Client: The target is a SnoaL-like domain-containing protein from Paenibacillaceae: MMSREMKDMIDSYVQAYNTFDIEGMMSFLHDDITFRNIAGGEITTQTQGIQQFRELAQQSAAMFAVRCQTITGYNMSDNCIEVGITYTGTFAVDLPNGYKSGERLELTGTSKFKIADDKIILIEDYS

The starting nanobody, numbered sequentially along its chain, is: QVQLVESGGGLAKPGGSLRLSCVATGTSIKFYDMGWYRQAPGKDRELVAEITSLRKIKYADSVKGRFTISRDDAKNAVYLQMSDLKSEDTAVYYCNIRLPLLGTLGRIEVDYWGQGTRVTVSS

Where do they meet?

Consultant: The binder's CDR3 loop reaches between the target's helices and strands, among Tyr17, Phe35, Phe53, Phe64 and Tyr87. CDR1 rests against the target's Thr45, Gln52 and Leu56. All structures and effects on binding here are a prediction model's presumably reasonable guesses, not measurements.

Client: What do P100G, L102G and T104S do together in CDR3?

Consultant: Pro100 lies against the target's Thr45 and Leu56, Leu102 against Phe35, Phe53, Leu56 and Ala57, and Thr104 against Phe64 and Tyr87. Predicted binding is reduced, so the start remains the working design. The pose shifts and the glycines make little contact, though Ser104 hydrogen-bonds to target Asp125. Lost hydrophobic packing may be responsible, but no single substitution can be blamed.

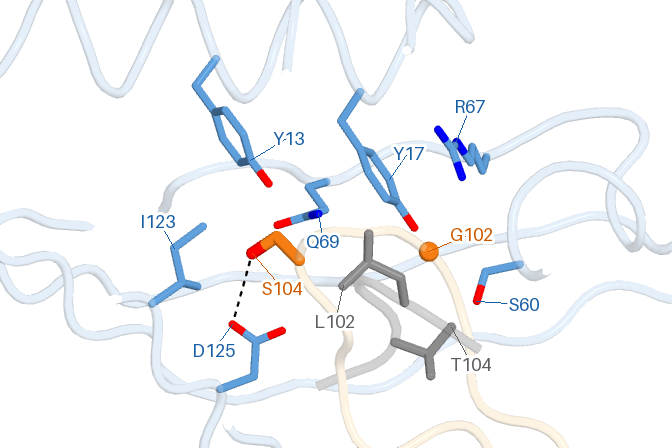
L102G and T104S near target Tyr17, Ser60 and Asp125, with old side chains gray, new ones orange and target residues blue. Each close-up shows one of several predicted models, with close polar atoms joined by dashes; only those that persist from model to model count as bonds in the text.

Client: What about L105K?

Consultant: The binder's Leu105 rests on the target's strands at Ile85, Leu107, Thr108 and Gly109. The modelled interaction gets stronger, and this mutant becomes the working design. Lysine still touches Ile85, hydrogen-bonds to Gln69 and Ser111, and forms a salt bridge with Asp125. Its hydrocarbon stem and charged tip probably suit this partly polar site.

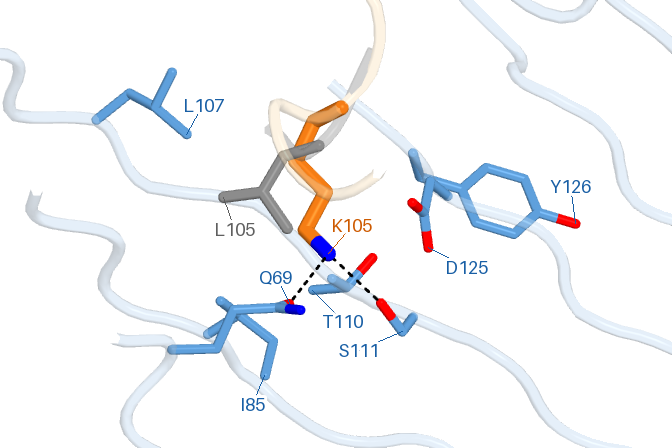
L105K among target Gln69, Ile85, Ser111 and Asp125.

Client: And T104N, next door?

Consultant: Thr104 now leans on target Tyr87. Asparagine is expected to hurt badly. It only grazes its surroundings, and the binder's Lys105 loses its hydrogen bond to target Gln69. Threonine's methyl group may fit the aromatic ring better than an amide does.

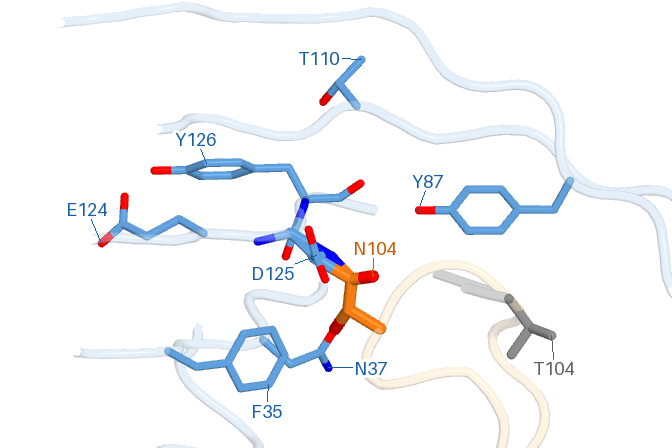
T104N near target Asn37, Tyr87 and Asp125, with the old binder overlaid on the new pose.

Client: How do T27Y, D33N and V110L fare together?

Consultant: In CDR1, Thr27 hydrogen-bonds to target Gln59 and Asp33 brushes Thr44; in CDR3, Val110 meets the target's Leu95 and Pro96. Predicted binding is improved, and all three are kept. Tyr27 packs against Gln59, Asn33 hydrogen-bonds to Thr44's backbone, and Leu110 additionally reaches Met63 and Asn97. Any of these could contribute.

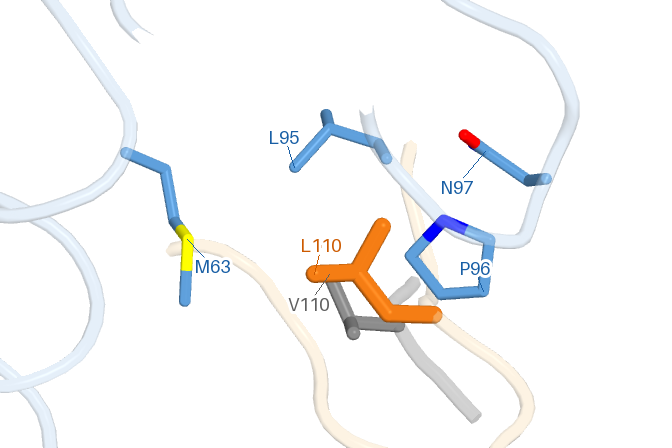
V110L beside target Met63, Leu95, Pro96 and Asn97.

Client: Suppose L110V alone is applied, restoring valine?

Consultant: Leu110 spans the target's helical Met63 and its Leu95–Asn97 loop. With valine the modelled interaction gets weaker, so leucine stays. Only the Pro96 contact survives, suggesting that the longer reach matters in this pose.

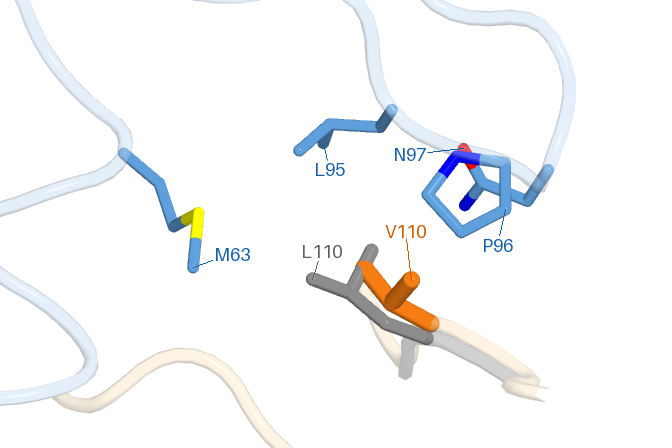
L110V beside target Met63, Leu95, Pro96 and Asn97.

Client: What happens with E109K?

Consultant: Glu109 in CDR3 only skims the target's Thr44, Thr45 and Asn97. The substitution is expected to help and joins the working design. Lys109 finds no lasting partner, but the binder shifts: Tyr27 leaves target Gln59 for Asp94 and Pro96, and framework Val2 also meets Pro96. Reversing the charge may suit this acidic target, though direct contacts don't explain the gain.

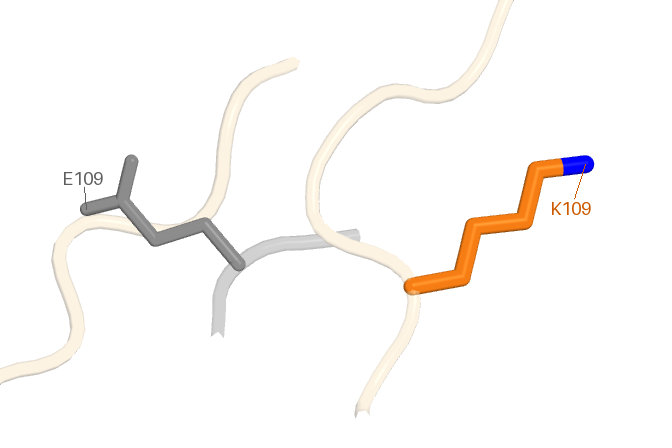
E109K in overlay, with no target residue close enough to draw.

Client: And N33Q?

Consultant: In the working design, Asn33 now hydrogen-bonds to the target's helical Gln59. Predicted binding is sharply reduced. Glutamine holds no stable contact, and the pose moves, taking Val2 and Tyr27 off target Pro96. The extra methylene probably misplaces the amide.

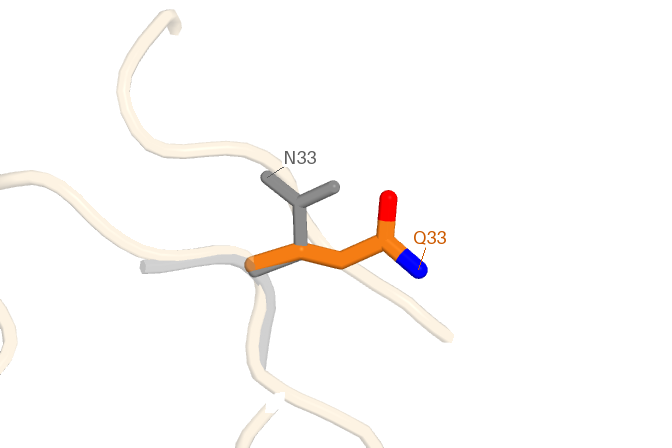
N33Q in overlay, with no target residue within drawing range.

Client: What does Y112K do?

Consultant: Tyr112, at the end of CDR3, lies on the target's Pro96 and Asn97 and hydrogen-bonds to the latter. The modelled interaction gets much weaker. Lysine settles on nothing, and binder Arg98 loses its hydrogen bond to target Thr45. A flexible chain seems a poor replacement for a ring against proline.

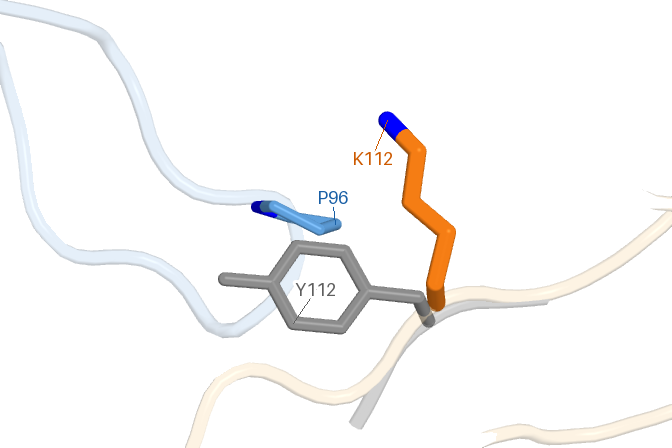
Y112K in overlay, near target Pro96.

Client: How about Y112N?

Consultant: This puts a small amide where the ring meets target Pro96 and Asn97. It too is expected to hurt greatly. Asparagine scarcely reaches either residue and the pose changes, so hydrogen-bonding ability alone appears insufficient.

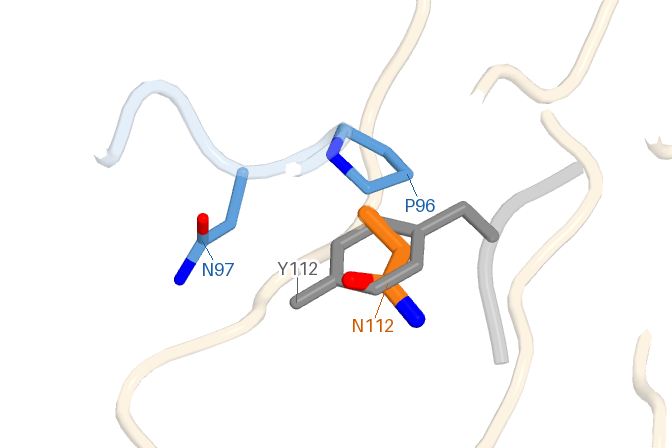
Y112N beside target Pro96 and Asn97.

Client: And Y112F?

Consultant: That removes only the hydroxyl from the tyrosine contacting target Pro96 and Asn97. Predicted binding falls steeply. Phenylalanine keeps no consistent contact, and the binder repositions. Together, the three mutants suggest that both ring and hydroxyl matter, and Tyr112 stays.

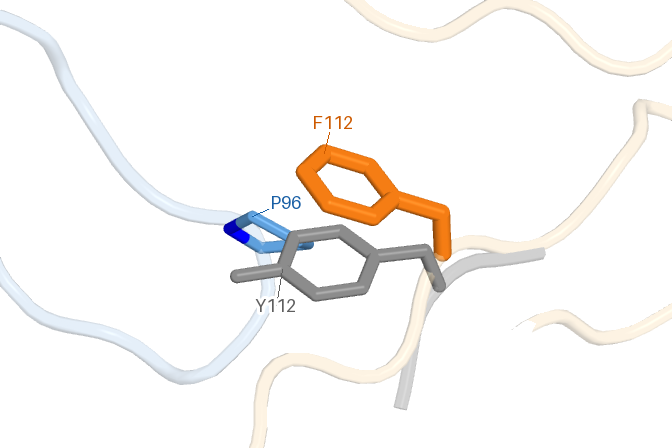
Y112F in overlay, near target Pro96.

Client: What if N33D restores the original aspartate?

Consultant: The amide bonded to target Gln59 becomes a carboxylate of similar size. The modelled interaction becomes far weaker. Asp33 merely brushes target Thr44 in a shifted pose. Aspartate's negative charge, or its inability to donate a side-chain hydrogen bond, may be the cause.

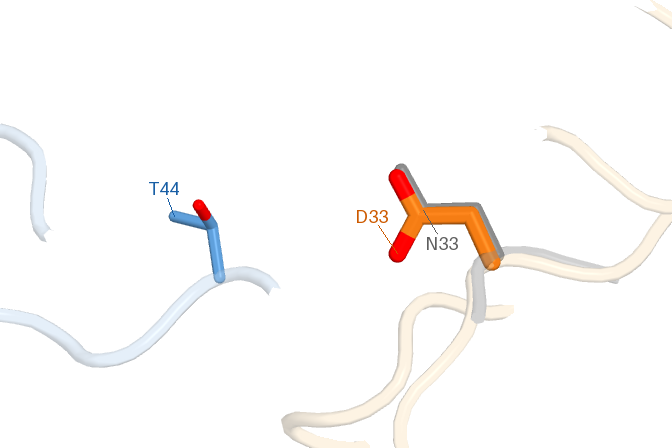
N33D in overlay, near target Thr44.

Client: How does T104D do?

Consultant: Thr104 sits against both Phe64 and Tyr87 of the target at this stage. Aspartate is expected to hurt severely. The pose shifts, leaving it in faint contact with target Tyr87 and Leu107. Like asparagine, it lacks threonine's methyl, and burying a charge among aromatic rings is probably costly.

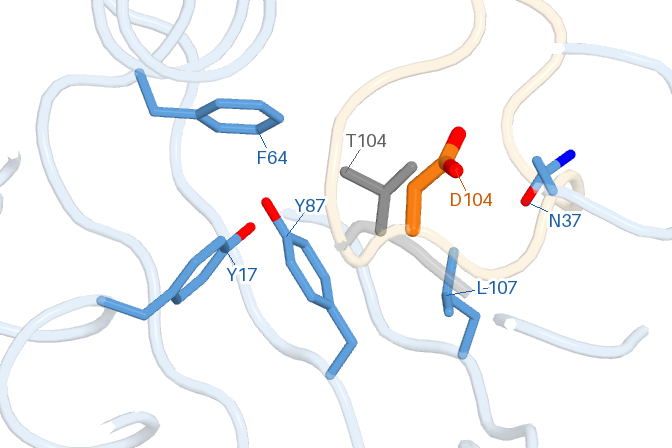
T104D among target Phe64, Tyr87 and Leu107.

Client: What about N33I?

Consultant: Here the partner of target Gln59 becomes hydrophobic. Predicted binding is greatly reduced. Isoleucine rests on target Thr44 instead, and the binder moves. All three replacements lose the Gln59 bond, so Asn33 plausibly helps hold this pose.

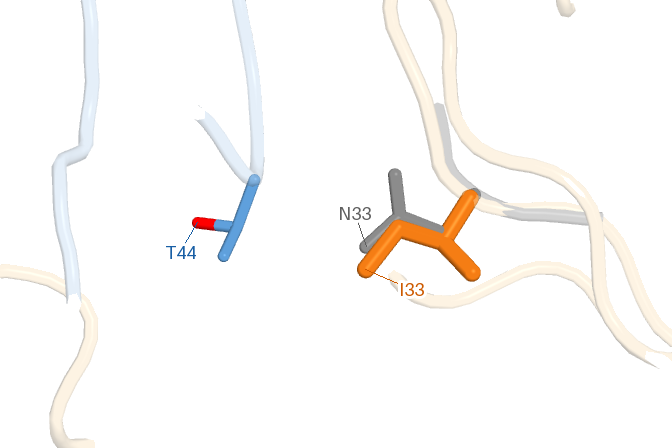
N33I in overlay, near target Thr44.

Client: And Y27N?

Consultant: Tyr27 covers Asp94 and Pro96 in the target's loop. Predicted binding is essentially unchanged, and the working design keeps tyrosine. Asparagine touches both, adds Leu95 and hydrogen-bonds to Asp94's backbone, while binder Tyr112 loses its bond to target Asn97. Gains and losses may cancel.

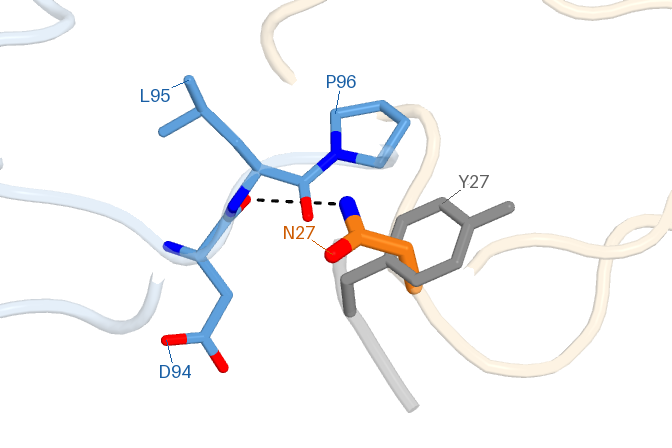
Y27N against target Asp94, Leu95 and Pro96.

Client: What does G26I do?

Consultant: Gly26 in CDR1 lightly touches the target's Asp94 and Lys100. The modelled interaction gets much weaker. Isoleucine gains no firm contact, and binder Lys105 loses its packing against target Leu107. Those contacts hardly explain so large an effect; perhaps the loop needs glycine's backbone freedom.

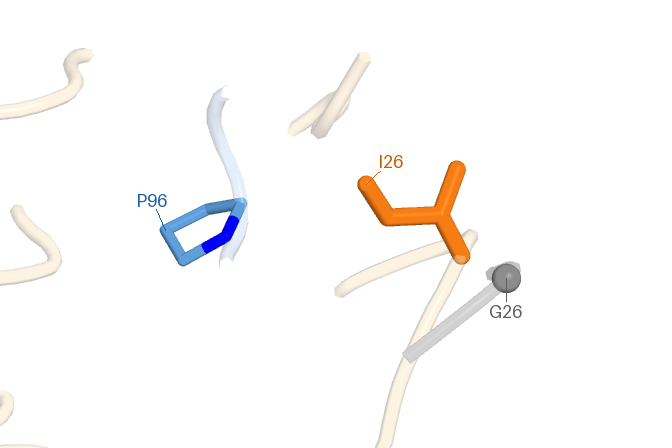
G26I near target Pro96.

Client: Which design comes out best overall?

Consultant: The one carrying T27Y, D33N, L105K, E109K and V110L. Its predicted binding is greatly improved over the start, and its interface is modelled with confidence: QVQLVESGGGLAKPGGSLRLSCVATGYSIKFYNMGWYRQAPGKDRELVAEITSLRKIKYADSVKGRFTISRDDAKNAVYLQMSDLKSEDTAVYYCNIRLPLLGTKGRIKLDYWGQGTRVTVSS

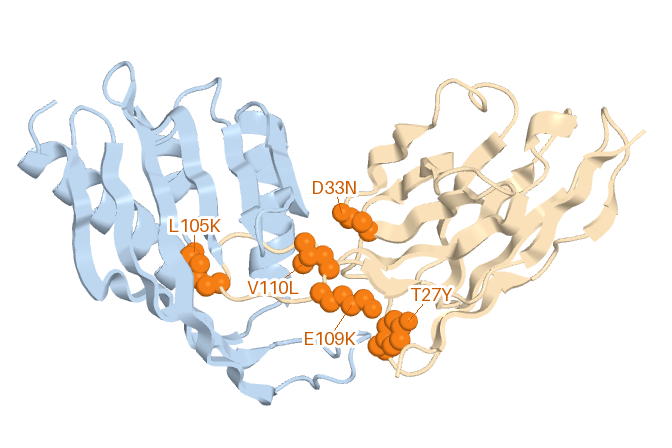
The whole final complex, with the target pale blue, the binder pale orange and side chains that differ from the start as orange spheres.

Client: So what does this target want from a binder?

Consultant: The predictions favor a CDR3 with hydrophobic Leu102 against the target's Phe35 and Phe53, although that position is never changed alone. They favor threonine at 104 against target Phe64 and Tyr87, and lysine at 105 reaching Ser111 and Asp125. Around this core, they prefer Asn33's short amide for target Gln59, and Tyr112's ring and hydroxyl for Pro96 and Asn97.

Lysine is preferred to glutamate at binder position 109, and leucine to valine at 110, though that comparison precedes the shift that puts Leu110 on target Thr44. Position 27 accepts tyrosine or asparagine. The changes to avoid, by these predictions, are trimming 100, 102 and 104 together, putting asparagine or aspartate at 104 or isoleucine at 26, and replacing Asn33 or Tyr112 even with close relatives.